How does a small protein grip a surface that is part oil and part acid? That was the problem posed by this site on a VapC family toxin, from a type II toxin-antitoxin system in Acidimicrobiia. Its helices offered valines and leucines, bordered by carboxylates and backbone groups that needed either water or a polar partner.

Target sequence: MALVVDDHLLLDLLTETHPAWLADELQRHTVYTTGSWFYRVALAMRRWTGSGALSSRLTDLDPADQRRLLDKIGQLPEWIGLIGPRVLVPVMADLAVHRQPNLLTAEALAAALVTEATICVSVDSPLLRSGAADLEIGYRLV

Starting binder, a minibinder of 89 residues: MSRAERNARRIVREGLRKLRRLRAQGKRRRVTVIAPDPAHPGAPPRRYLVIETPGSLILVWTDPEGEIQVVVFSPEEREEFLREVEEEE

Every structure and outcome here was computed, and none was measured. At the outset, the binder's strands laid I51, I58, V60, V70 and V72 against the target's V87, P90, V91, L113 and V114. Around them, binder R47 paired with target E116, T53 hydrogen-bonded to target D94, and R29 and R30 reached the target's backbone at D134 and E136.

We began with L49R and S56G, and predicted affinity improved. On the binder's second strand, leucine had merely rested against target E116. Arginine added a salt bridge to it and hydrogen bonds to the backbone of target L113 and V114, while loop position 56 still only grazed target D94. The arginine seemed the likelier contributor, though it was not tested alone. Both mutations entered the running best.

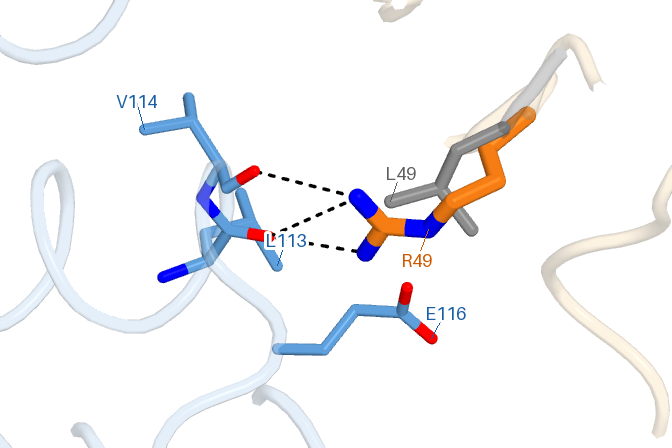
L49R beside target L113, V114 and E116, with the old side chain gray, the new one orange and target residues blue. These views use one predicted model apiece and draw its polar contacts as dashes; the text follows the consensus of the predictions, so the two can differ.

With L57Q, the model indicated a weaker interface. This third-strand leucine had only brushed target D94; glutamine made no steady contact, and neighboring I58 lost its packing on D94. The effect may have been indirect, through the strand's positioning. Leucine stayed.

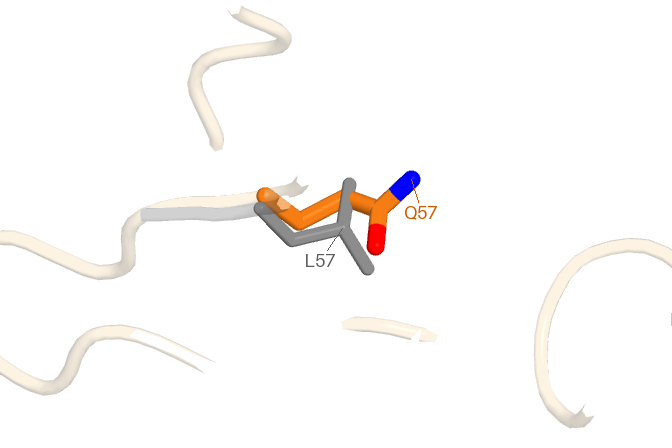
L57Q, with no target residue near enough to be drawn.

Under R47N and R49Y, the predicted interaction was severely undermined. Both second-strand arginines had formed salt bridges with target E116, and without them the binder could not be placed reliably. Losing both positive charges beside that acid was a plausible cause, and we left the pair behind.

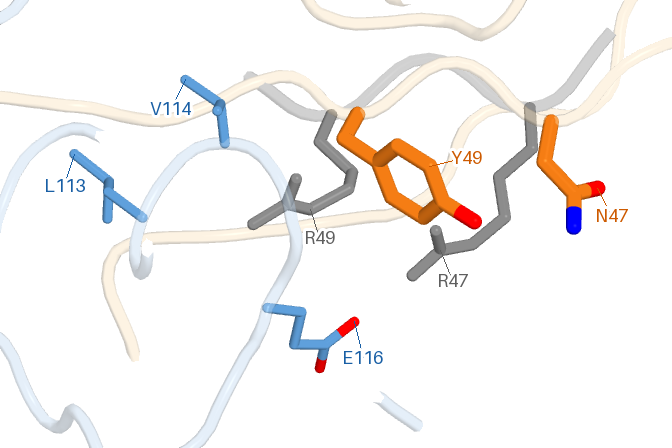
R47N and R49Y with target L113, V114 and E116.

For G55S, predicted affinity was essentially unaltered. Where the loop glycine had skimmed the target, serine hydrogen-bonded to D94 and packed on V97. But binder P54 lost its backbone hydrogen bond to target H98, and I58 its packing on D94, so gains and losses may have cancelled. Glycine remained.

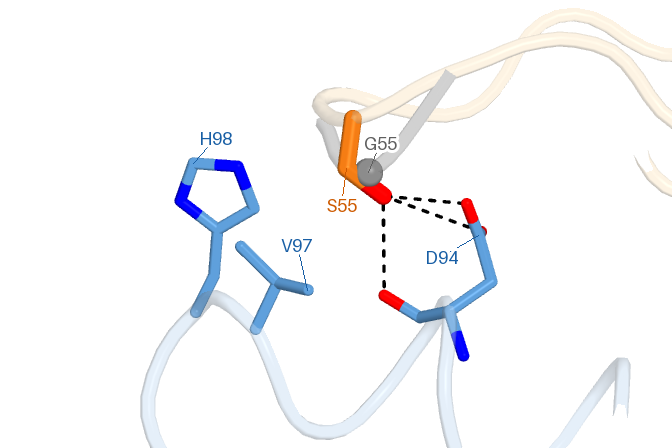
G55S with target D94, V97 and H98.

The model suggested that K27R and I68Y left the interface about as strong as before. Loop position 27 gave up a marginal touch on target E136. On the fourth strand, tyrosine kept isoleucine's packing on target V114 and T115 and added I83. The extra reach brought no evident benefit, and neither mutation was kept.

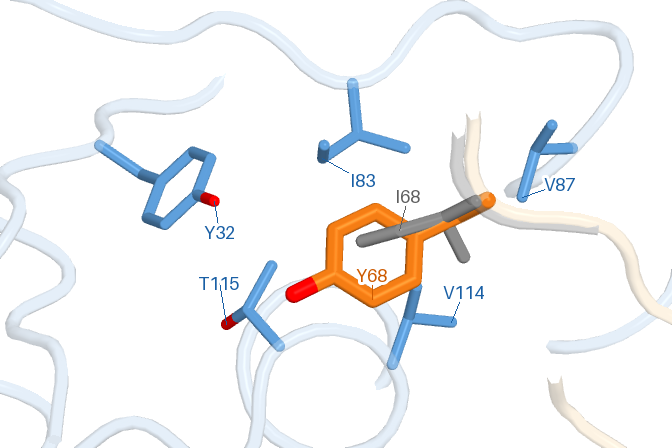
I68Y with target Y32, I83, V87, V114 and T115.

Due to V70A, the predicted interaction was reinforced. This fourth-strand valine had packed on target V87 and V91, which alanine scarcely reached. The contacts alone did not explain that; perhaps a branched side chain had crowded the two surfaces. Alanine joined the running best.

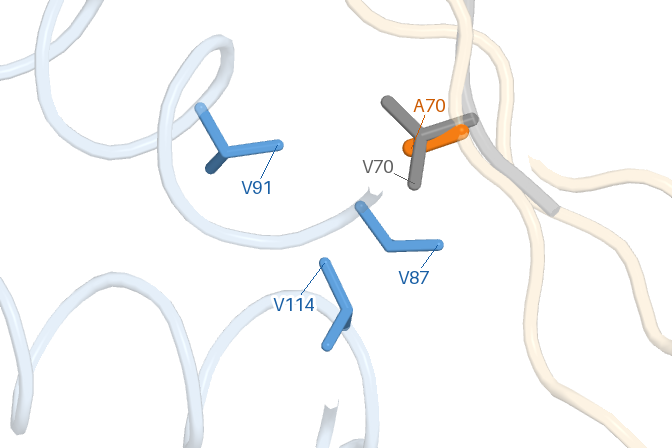
V70A with target V87, V91 and V114.

With R47Y and I68N, predicted affinity was badly compromised. Tyrosine lost the salt bridge to target E116 and found no steady replacement. Asparagine hydrogen-bonded to target Y32 and packed on I83 and V114, but let go of T115. Either the lost charge or a polar group on a greasy patch could have been responsible, and both mutations were dropped.

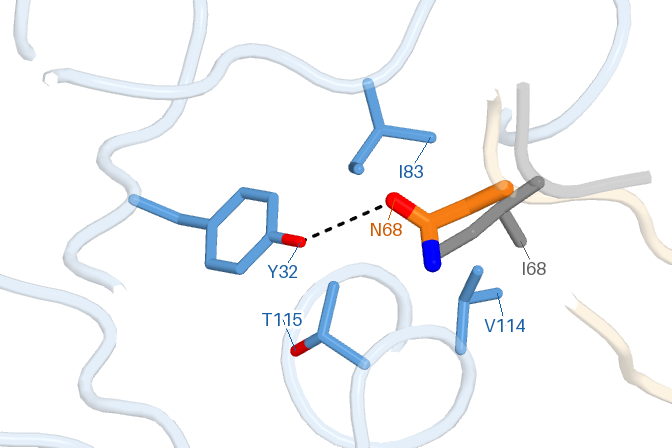
I68N with target Y32, I83, V114 and T115.

In the model, I51P greatly weakened the interface. Proline still packed on target L113, as isoleucine had, but the binder shifted and lost contacts with target D94, H98 and T115. Proline lacks the amide hydrogen used in strand pairing, so it probably distorted the second strand. Isoleucine stayed.

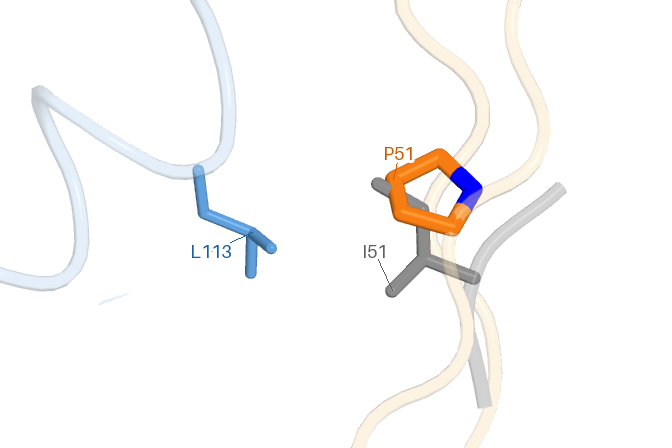
I51P with target L113.

With R30F, R47D and R49K, the interaction was expected to suffer heavily. The original arginines had held the backbone of target L113, V114 and L135 and the charge of E116; now no trustworthy arrangement emerged. Aspartate might have repelled E116, and lysine offers fewer hydrogen-bonding options than arginine, but the causes could not be separated. None was adopted.

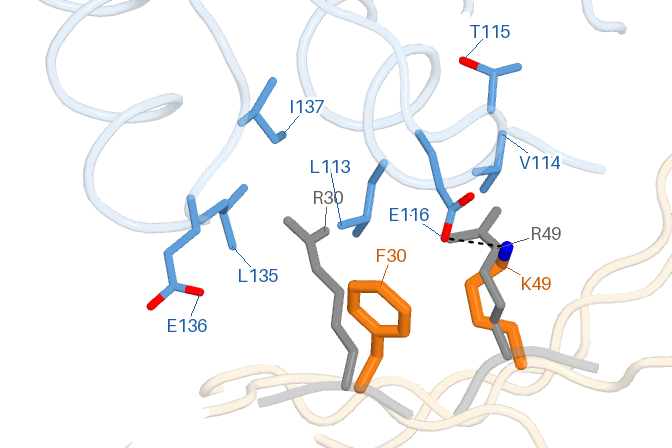
R30F and R49K with target L113 through E116 and L135 through I137.

For R29N, P54L and G56R, predicted affinity fell steeply. Among these loop residues, P54 had packed on and hydrogen-bonded to target H98, while R29 and G56 had lightly touched target E136 and D94. The variant had no dependable docking geometry, so we had no new contacts to interpret, and the running best stood.

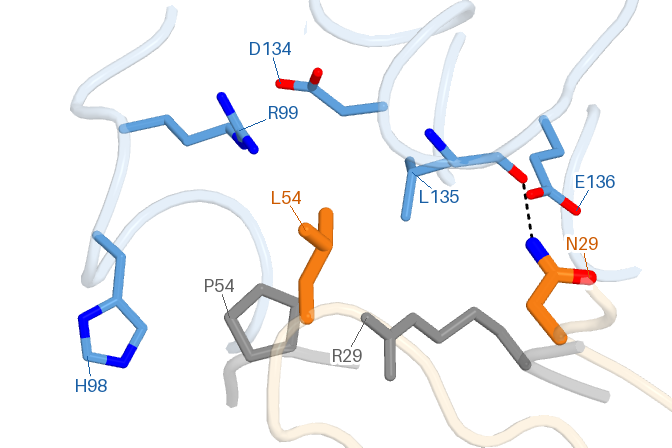
R29N and P54L with target H98, R99, D134, L135 and E136.

According to the model, R29Y and A70T made the interface much weaker. Tyrosine, like arginine, only grazed target E136, while threonine packed on target V91 where alanine had hardly touched. A branched side chain at 70 may again have caused crowding, though losing the charge at 29 could also have mattered. Both were discarded.

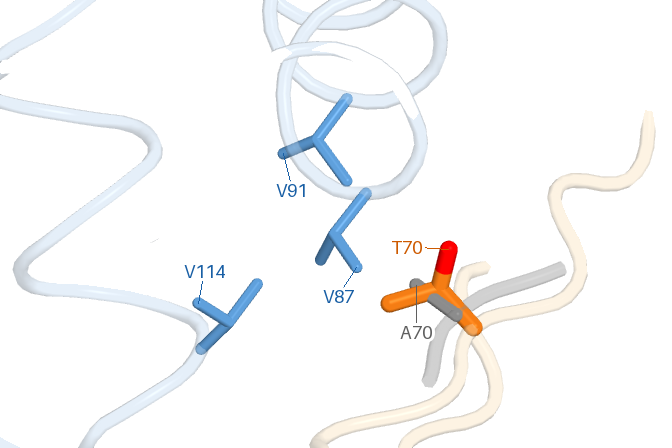
A70T with target V87, V91 and V114.

Due to P54T, the predicted interaction was undermined. Threonine only skimmed target H98 and R99, giving up proline's packing and backbone hydrogen bond to H98. A small polar side chain apparently neither held this loop in place nor covered much surface. Proline was retained.

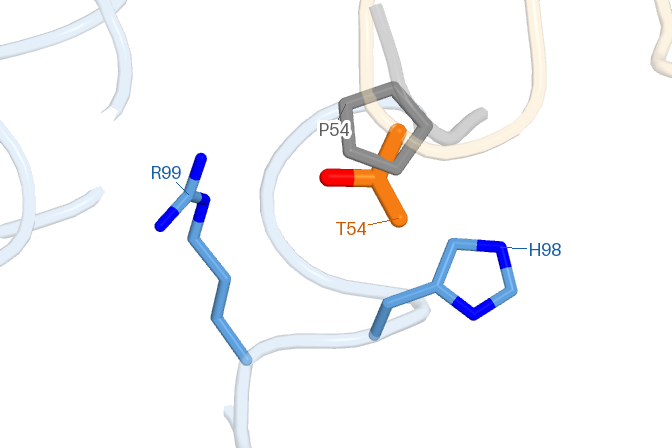
P54T with target H98 and R99.

With E14M and L57S, predicted affinity rose. Position 14, in the binder's first helix, had no steady target contact before or after, and serine brushed target D94 just as leucine had. The contacts offered no explanation. Both mutations passed into the running best.

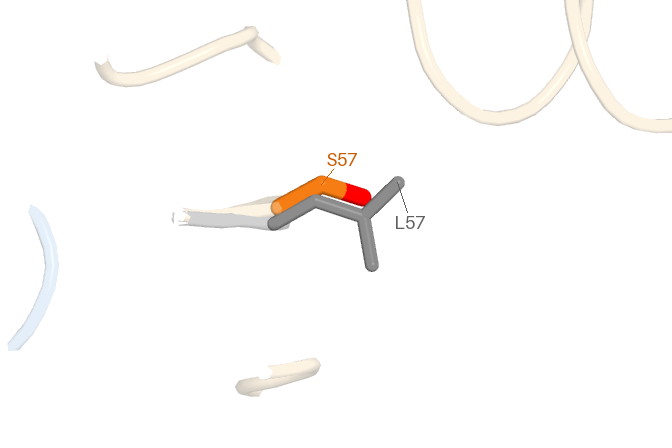
L57S, with no target residue within drawing range.

The model indicated that P54W, S57L and P75K strengthened the interface. Proline 54 had rested on target H98 alone, whereas tryptophan spread across L95, R99, P101, L109, G131, D134 and L135, a largely nonpolar pocket suited to a broad ring. In the binder's second helix, position 75 went from no steady contact to packing on H98, and the restored L57 still just grazed D94. Binder R29 also gained contacts along target D134 to E136. Tryptophan looked like the main contributor, although it was not isolated, and all three were carried forward.

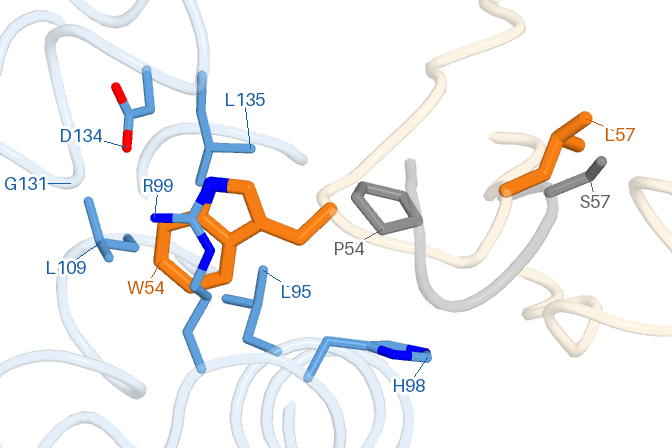
P54W and S57L with target L95, H98, R99, L109, G131, D134 and L135.

Under W54N and K75T, the predicted interaction slackened. Asparagine left the pocket and contacted only target H98, which threonine now barely reached, and binder R29 lost its hold on target D134 and L135. That fitted the idea that filling the pocket mattered. The running best was unchanged.

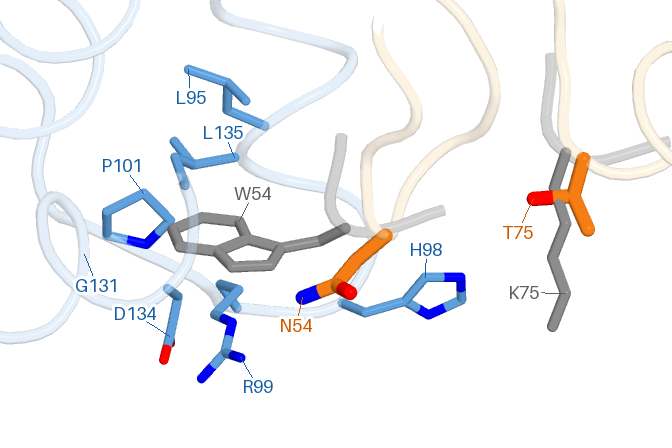
W54N and K75T with target L95, H98, R99, P101, G131, D134 and L135.

For R30N, L57M and A70G, predicted affinity was compromised. On the first strand, asparagine lost arginine's hydrogen bonds to the backbone of target L135 and E136, perhaps because it was too short. Methionine lost the faint contact with target D94, and glycine kept only a trace of contact with V87. Blame could not be apportioned, and none was kept.

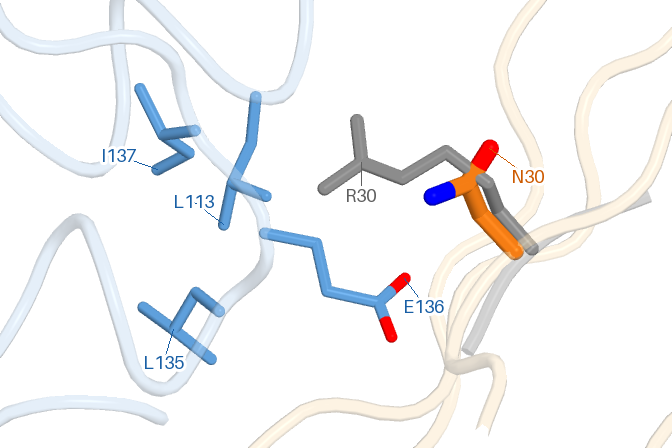
R30N with target L113, L135, E136 and I137.

In the model, R30Y, I58E and V72L weakened the interface drastically, and the binder shifted. Tyrosine kept the hydrogen bond to target L135 and packed on L113, but lost E136. Glutamate moved from target V91 to V87, and leucine abandoned P90, V91 and D94 for a glancing touch on R86. New salt bridges elsewhere did not compensate. A charge set against the greasy patch was a likely culprit, and we rejected the set.

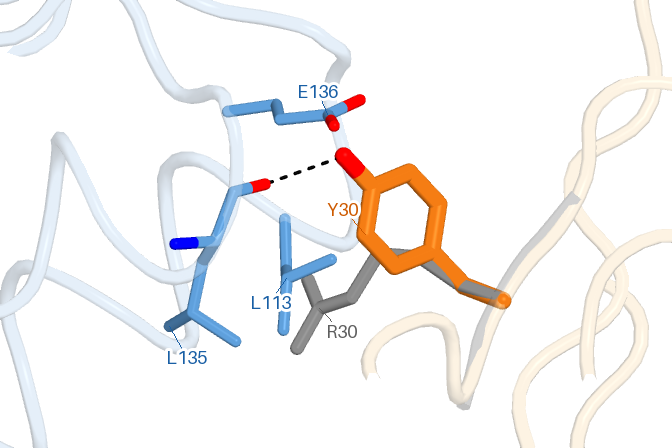
R30Y with target L113, L135 and E136, the old binder overlaid on the new pose.

The overall best therefore carried E14M, L49R, P54W, S56G, V70A and P75K. It was predicted to bind far better than the starting design, with a confidently modelled interface.

Final sequence: MSRAERNARRIVRMGLRKLRRLRAQGKRRRVTVIAPDPAHPGAPPRRYRVIETWGGLILVWTDPEGEIQAVVFSKEEREEFLREVEEEE

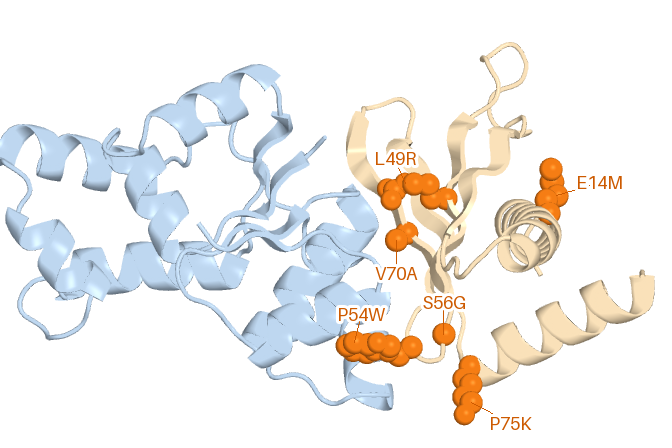
The final complex, with the target pale blue, the binder pale orange and side chains that differ from the start as orange spheres.

So what did this target want? The predictions favored a nonpolar center, with binder I58, V60, I68 and V72 covering target P90, V91 and V114, and a small alanine at 70. They favored a large aromatic at 54, in the pocket lined by target L95, P101, L109 and L135, with K75 against H98 and T53 hydrogen-bonded to D94. At the rim they favored arginines: 47 and 49 at target E116, and 29 and 30 along the backbone from D134 to E136.

They disfavored proline at 51, glutamine at 57 and small polar residues at 54. Variants that replaced those arginines or put an acid at 58 also fared poorly, though always alongside other mutations. And added contact alone was no guarantee of a predicted gain, since the side chain had to suit both the chemistry and the space available.